An arginine on the first helix of the target, a histidine kinase/HSP90-like ATPase domain-containing protein from Alphaproteobacteria, stands between a hydrophobic patch and a row of polar side chains. The binder, an antibody Fv, reaches it with loops from both chains. All structures and binding outcomes here are computed predictions, untested by experiment.

Target sequence: MQYSSELIHTMRQALETVMASVPAHQSVFGLKAAVAECILNAAAHGQTSYDGLVSSASDQIQAIVAMLT

Starting binder: VH: QVQLVQSGAEVKKPGASVKVSCKGSGYTFTDANMHWVRQAPGQRLEWIGEIQPEYGETKYNQKFKGRVTLTVDISASTAYMELSSLRSEDTAVYYCARQYYDFPTDTLEVIWGQGTLVTVSS VL: DVVMTQSPLSLPVTPGEPASISCRSSQSYVEGDGKFYLNWYLQKPGQSPQLLIYGASNRASGVPDRFSGSGSGTDFTLKISRVEAEDVGVYYCMQDDGNLHTFGQGTKVEIK

Structure prediction before any mutation:
Amino acid sequence: MQYSSELIHTMRQALETVMASVPAHQSVFGLKAAVAECILNAAAHGQTSYDGLVSSASDQIQAIVAMLT
Amino acid sequence: QVQLVQSGAEVKKPGASVKVSCKGSGYTFTDANMHWVRQAPGQRLEWIGEIQPEYGETKYNQKFKGRVTLTVDISASTAYMELSSLRSEDTAVYYCARQYYDFPTDTLEVIWGQGTLVTVSS
Amino acid sequence: DVVMTQSPLSLPVTPGEPASISCRSSQSYVEGDGKFYLNWYLQKPGQSPQLLIYGASNRASGVPDRFSGSGSGTDFTLKISRVEAEDVGVYYCMQDDGNLHTFGQGTKVEIK
């Protein structure tokens, strides 16, 4: 499955926004990859908005950090 | 192993149309977007438009909208660019380019066809 | 309308020395710093273009590490740390904003 250039840019911007919101002490190894998978999963299920992609991944950050620590 | 092979050179008169083909191989045709770009002799590259093969969604450079049509034949793994109402300034090499982006690895690949010379002369 | 402006347009170089090419976009970005939209291509003499840098600073597969890109906002730079004879050709910056792809004028790099 290949996304439009517009959606790809939106996904990349969302990932940067979510990662920028993570405090340094929670920026554990593997976090960015796990957040990227959340965004990809949301996009694969039809989420195309920047705000929706950010929300989908942001809701998972604490759970992801807990799993990786 | 990804290859794009374009149709051969064309000579056209003003007012005619041209349809350039671009056959992809070495990948699943619907997994990547196809762009069209031209280059007049001695000039910069100029983007014409793009097509997403799976859904047929297109975007066009406004300069060409109304004269250009991008289509695909998925079963033949082939993209087409048709340009109508040709004029001498449409003389250029026309390229197709396969764009593939892998989000998990943040990896972009762009593979270009060999180019098709279209000459418009009276 | 977006205009991409490169400088210089012609860049004669001595092999082994560095080279630097500037690219400026006429449009400020509302979201993000613009880096995800900026790519660099090289068109060697008689060849199709090839992707060199994407997202302002990511090297495409197979691109030597003497090539580097930087910048954000409206100002971007491509650097070649030590020019080799095989690096001759025309370098284009290109903005891909998801709806329109706009190329710069090109910078012709040649051996002097």

Binder residues are marked heavy or light and numbered sequentially along each chain, not by an antibody scheme. Unmarked residues, such as that arginine, R12, belong to the target. Each round modifies the current lead, initially the starting binder, and is judged against it.

Problem 1. Heavy Y101R replaces a CDR-H3 tyrosine that lies against I8 and R12, hydrogen bonds to R12 and holds Q2 through its backbone. True or false: predicted binding falls below that of the current lead.

Solution. True, by a wide margin. No reliable pose emerges. Arginine probably fits poorly because it removes the aromatic ring and brings a positive charge next to R12.

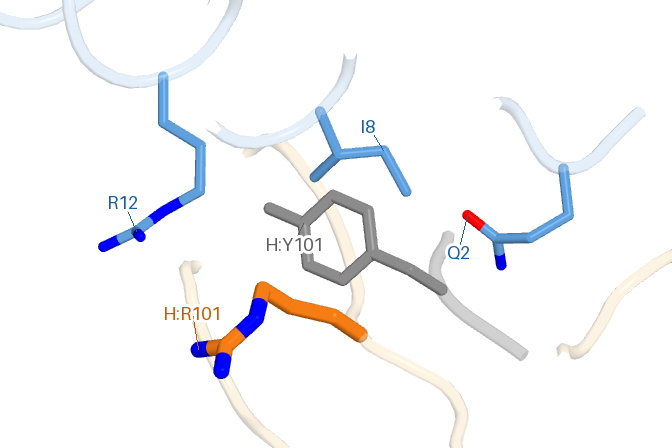
Heavy Y101R, with the old side chain gray, the new one orange, and target Q2, I8 and R12 blue. These views use one predicted model apiece and draw its polar contacts as dashes; a bond that most other predictions lack is treated as absent in the text.

Problem 2. Heavy Y100H alters the neighboring tyrosine, which only grazes Q2. Does it help or harm predicted binding?

Solution. It harms it greatly, and the binder cannot be placed with confidence. So faint a contact does not explain the loss; an effect on the loop's shape is one possibility.

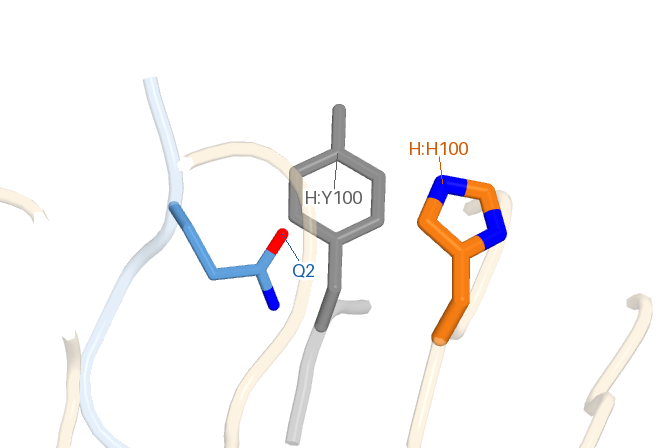
Heavy Y100H beside target Q2.

Problem 3. Light D96L replaces a CDR-L3 aspartate that rests on H9 and hydrogen bonds to it through both side chain and backbone. What is the expected affinity change?

Solution. A predicted decrease, with the pose left uncertain. Leucine has a similar branched outline but no hydrogen-bonding group in its side chain, which suggests that H9 needs a polar partner.

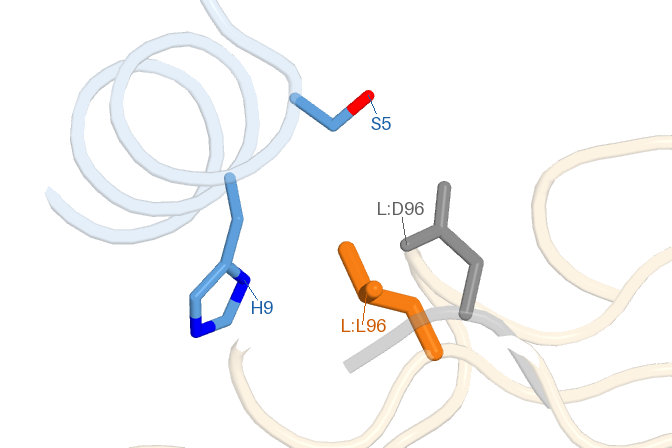
Light D96L near target S5 and H9.

Problem 4. Heavy F103I changes the CDR-H3 residue nestled among M11, R12, L15, A36, I39 and L40. What is the expected binding outcome?

Solution. Probably diminished binding. Isoleucine reaches only M11 and L40. The salt bridges from heavy D106 to R12 and light K35 to E16 disappear, as does the heavy Q99 bond to S5, although light Y37 gains packing on Q13 and light G98 a backbone bond to H9. Branching close to the backbone may keep isoleucine from filling this pocket between the helices.

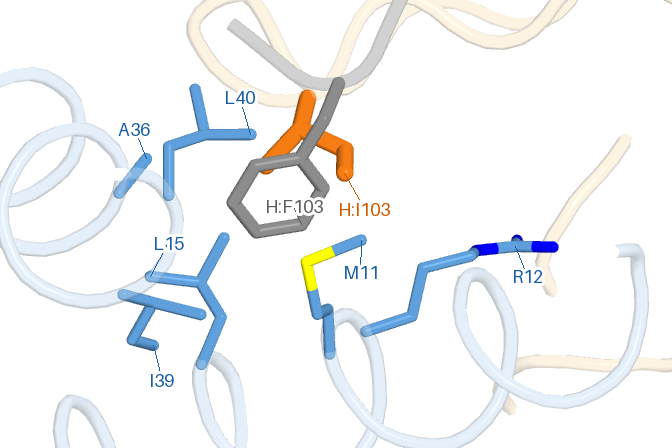
Heavy F103I among target M11, R12, L15, A36, I39 and L40.

Problem 5. This round combines heavy D31E/N33F/Y101W with light F36W. In CDR-H1, heavy D31 skims M1 and Q2, and heavy N33 bonds to the Y3 backbone. Heavy Y101 engages Q2, I8 and R12, while light F36 in CDR-L1 covers R12, Q13 and E16. True or false: the variant is predicted to bind less well than the current lead.

Solution. True, modelled binding is weaker. No dependable structure results. Every replacement adds bulk, so crowding is plausible, but none can be blamed individually.

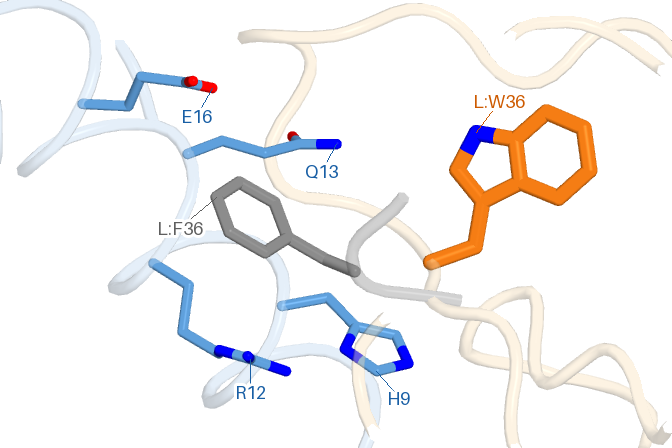
Light F36W, laid onto the earlier design's pose, with target H9, R12, Q13 and E16.

Problem 6. Heavy Y101V comes with light E31R/Y54W/D96N. Heavy Y101 sits on I8 and R12, and light D96 holds H9. Light E31 in CDR-L1 just brushes Q13, as framework residue light Y54 does R12. Does the set help or harm?

Solution. It harms predicted binding severely and leaves the pose unresolved. Losing the tyrosine ring while altering the partner of H9 could be responsible, though the effects cannot be separated.

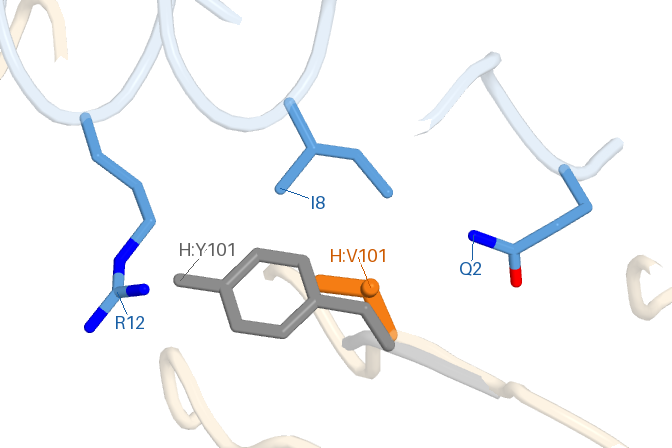
Heavy Y101V, superposed on the earlier design's pose, with target Q2, I8 and R12.

Problem 7. Consider heavy A32E/Y101F/F103W/D106E. Heavy A32 scarcely meets Q2, heavy Y101 and heavy D106 both bond to R12, and heavy F103 occupies the pocket. What affinity change is expected?

Solution. A large predicted decrease, without a trustworthy pose. The CDR-H3 replacements look conservative, yet a missing hydroxyl, a bigger ring and a longer acid might together upset the fit around R12. The charge added at heavy 32 may also contribute.

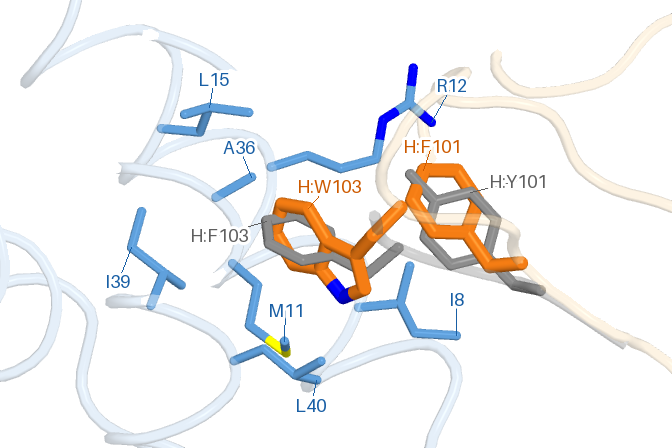
Heavy Y101F/F103W with target I8, M11, R12, L15, A36, I39 and L40.

Problem 8. Heavy Y100N puts a small amide in place of the tyrosine at the edge of Q2. What binding outcome is expected?

Solution. Probably unchanged binding, so the current lead stays. The asparagine makes no lasting target contact. Heavy N33 shifts its hydrogen bond from Y3 to Q2, heavy Q52 settles against Q2, and heavy Q99 releases S5. A ring appears unnecessary here, leaving histidine's poor showing unexplained.

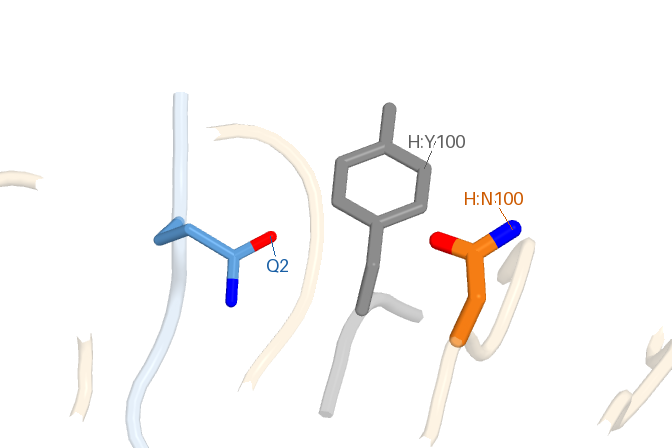
Heavy Y100N beside target Q2.

Problem 9. Heavy D106W replaces the CDR-H3 aspartate that forms a salt bridge with R12. True or false: the binder is no longer expected to bind as well as the current lead.

Solution. True, it is predicted to bind far less well. Its placement becomes uncertain. Tryptophan cannot supply the negative charge, and its bulk may also intrude on the nearby pocket.

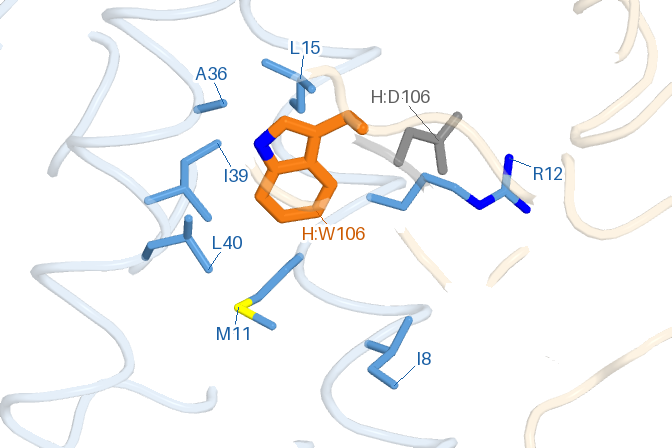
Heavy D106W with target R12 and neighbors including M11, L15 and A36.

Problem 10. Heavy D31L/D106Y joins light Y54E/D96L. Heavy D106 pairs with R12 and light D96 with H9, whereas heavy D31 only skirts M1 and Q2, and light Y54 hardly reaches R12. Put plainly, does this help or harm?

Solution. It harms computed binding badly, and no convincing complex forms. Light D96L is already unfavorable alone, and removing the acid that pairs with R12 probably adds to the cost.

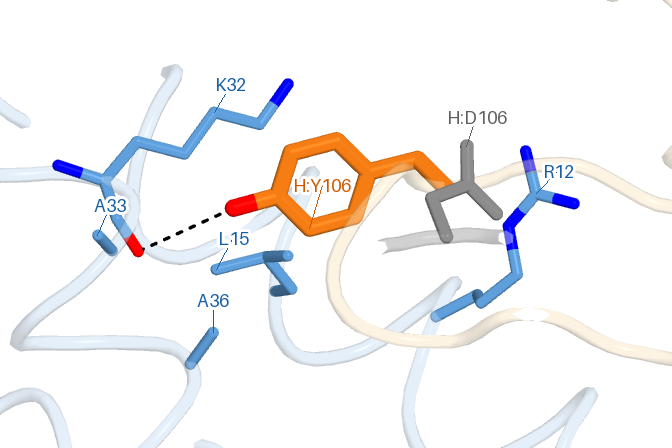
Heavy D106Y near target R12, L15, K32, A33 and A36.

Problem 11. Light Y37N changes a CDR-L1 tyrosine that leans on H9 and hydrogen bonds to Q13. What is the expected change in affinity?

Solution. A predicted decrease. The new contacts cannot be read reliably, but asparagine is probably too short to cover H9 and still reach Q13.

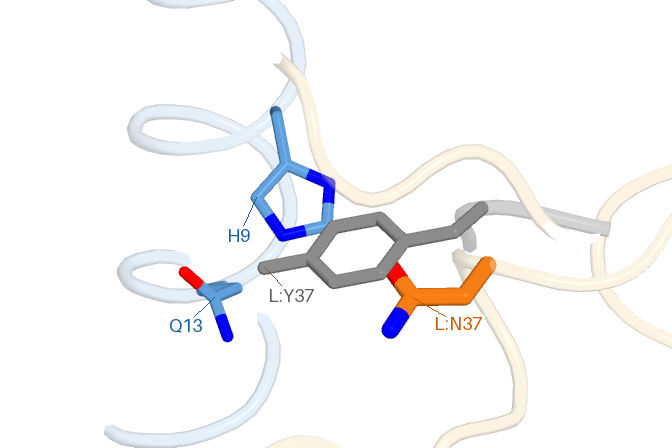
Light Y37N with target H9 and Q13.

Problem 12. Heavy F103L exchanges the ring surrounded by M11, R12, L15, A36, I39 and L40 for leucine. What is the expected binding outcome?

Solution. Probably much improved binding, and this variant becomes the current lead. Leucine keeps all those partners, and heavy P104 now also presses against A33 and A36, although the heavy Q99 bond to S5 is lost. Leucine is smaller than phenylalanine and branches farther out than isoleucine, so it may fill the pocket while letting the loop sit closer.

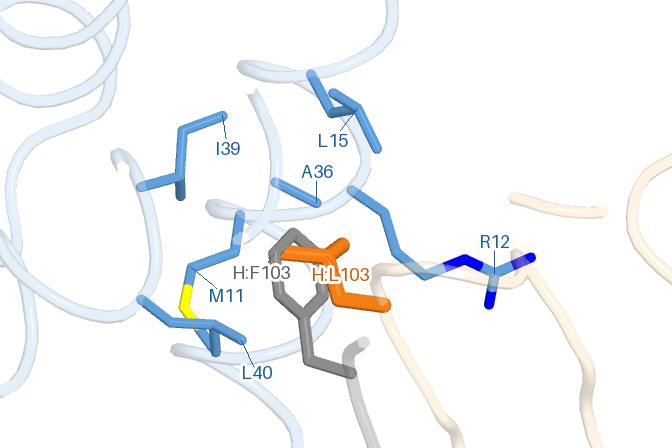
Heavy F103L among target M11, R12, L15, A36, I39 and L40.

Problem 13. Heavy N33Q/Y55E accompanies light E31Y/N99S. Heavy N33 bonds to the Y3 backbone, and heavy Y55 in CDR-H2 rests on M1. Light E31 now lacks a steady contact, and light N99 in CDR-L3 grazes E6. True or false: predicted binding falls short of the current lead's.

Solution. False, predicted binding improves, and all four replacements carry forward. Heavy Q33 keeps the Y3 bond and adds packing against Q2. Heavy E55 only brushes M1, light Y31 brushes Q13, and light S99 has no stable partner. Glutamine's extra reach is a plausible contributor, but this round does not isolate it.

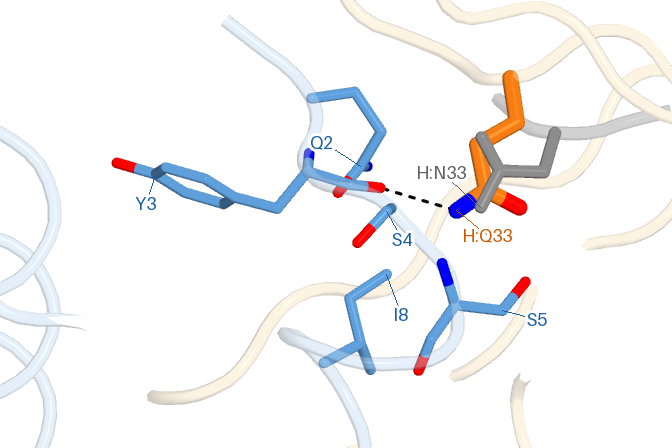
Heavy N33Q with target Q2, Y3, S4, S5 and I8.

Problem 14. Heavy Q99V is paired with light F36N/L100S/H101W. Light F36 spans R12, Q13 and E16. Heavy Q99 and light H101, in the CDR3 loops, lie at the fringe of S5, and light L100 has no persistent contact. Does this help or harm predicted binding?

Solution. Neither, really, and the current lead is kept. Light N36 lies against R12 and Q13 and hydrogen bonds to E16; the other new residues make no steady contact. Hydrogen bonds appear from the heavy A32 backbone to Q2 and from heavy Q33 to S5. These gains may offset the lost salt bridges to R12 and E16, the lost heavy Y101 bond to R12, and the approach of light D33 to the like-charged E16.

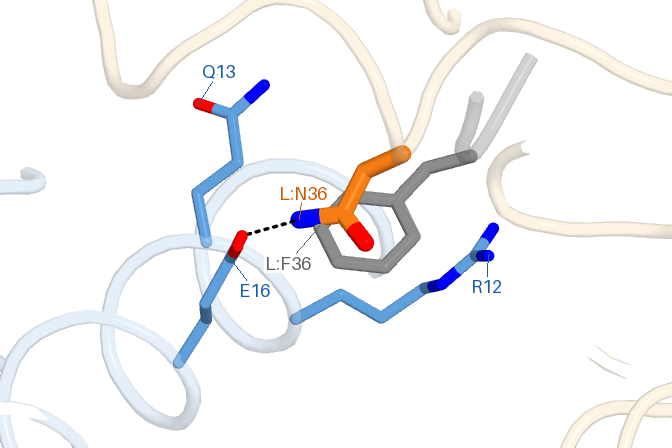
Light F36N with target R12, Q13 and E16.

Problem 15. Heavy E55R comes with light F36M/Y37H/G98A. Heavy E55 skims M1, light F36 covers R12, Q13 and E16, light Y37 rests on H9, and light G98 lightly meets S5, E6 and H9. What affinity change is expected?

Solution. A large predicted decrease. Light M36 loses hold of the target, heavy Q33 and heavy Y101 lose their bonds to Y3 and R12 respectively, heavy P104 leaves A33, and light D33 nears E16. New contacts do form: light H37 bonds to Q13 and E16, light A98 meets H9, heavy R55 bonds to the Q2 backbone, heavy D106 meets K32, and light G32 reaches Y50. Together these suggest a shifted pose whose gains do not repay its losses.

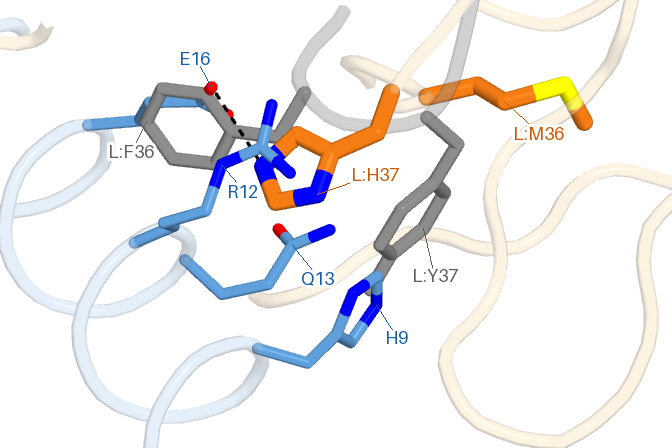
Light F36M/Y37H, with the old binder laid onto the new pose, near target H9, R12, Q13 and E16.

Problem 16. Heavy E109D shortens a CDR-H3 acid that has no regular contact with the target. What is the expected binding outcome?

Solution. Probably unchanged binding, so the replacement is not kept. Aspartate likewise stays clear of the target, while heavy Q33 gains a hydrogen bond to S5. Preserving the charge away from the interface presumably disturbs little.

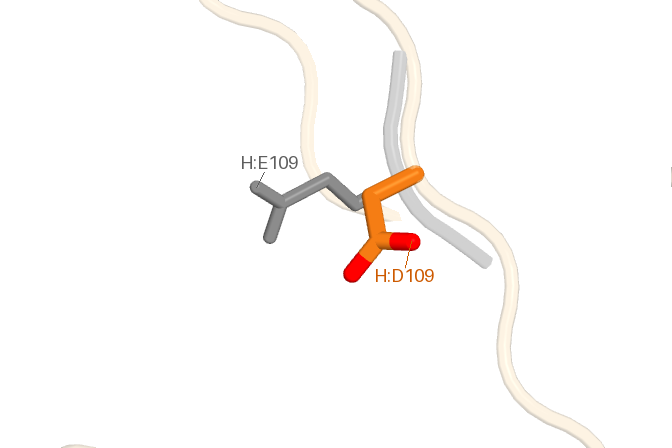
Heavy E109D, with no target residue near enough to be drawn.

The best design comes from round 13 and carries heavy N33Q/Y55E/F103L and light E31Y/N99S. Its interface is modelled with confidence, and it is predicted to bind far better than the starting binder.

Final sequence: VH: QVQLVQSGAEVKKPGASVKVSCKGSGYTFTDAQMHWVRQAPGQRLEWIGEIQPEEGETKYNQKFKGRVTLTVDISASTAYMELSSLRSEDTAVYYCARQYYDLPTDTLEVIWGQGTLVTVSS VL: DVVMTQSPLSLPVTPGEPASISCRSSQSYVYGDGKFYLNWYLQKPGQSPQLLIYGASNRASGVPDRFSGSGSGTDFTLKISRVEAEDVGVYYCMQDDGSLHTFGQGTKVEIK

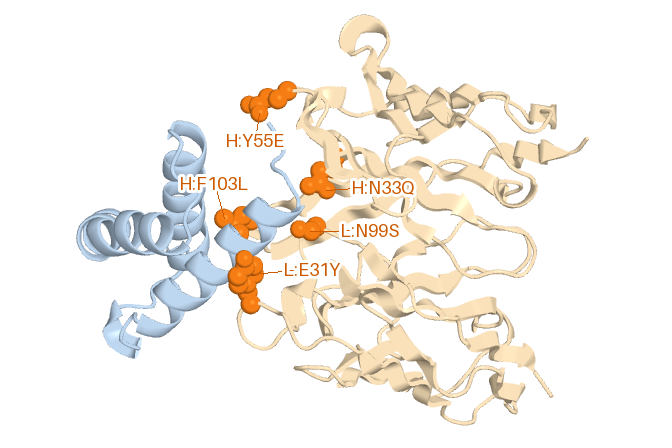
The final complex, with the target pale blue, the binder pale orange and the changed side chains as orange spheres.

The predictions favor a binder that fills the pocket between the target's helices and surrounds R12. Leucine suits heavy 103 best of the residues tried, with heavy P104 lying against A33, A36 and L40. R12 is well served by tyrosine at heavy 101 and aspartate at heavy 106, and H9 by aspartate at light 96 and tyrosine at light 37. Light F36 covers the adjoining helix surface, though asparagine is tolerated there in one combination.

Around this core, the favored design offers complementary polar groups: light K35 for E16, heavy K59 for E6, heavy E50 for S5, and an amide at heavy 33 for the Y3 backbone. The predictions argue against isoleucine in the pocket, a positive charge at heavy 101, a bulky aromatic at heavy 106, a hydrophobic side chain at light 96 and a short one at light 37. They also disfavor histidine at heavy 100, a reminder that a residue with little target contact is not always free to change.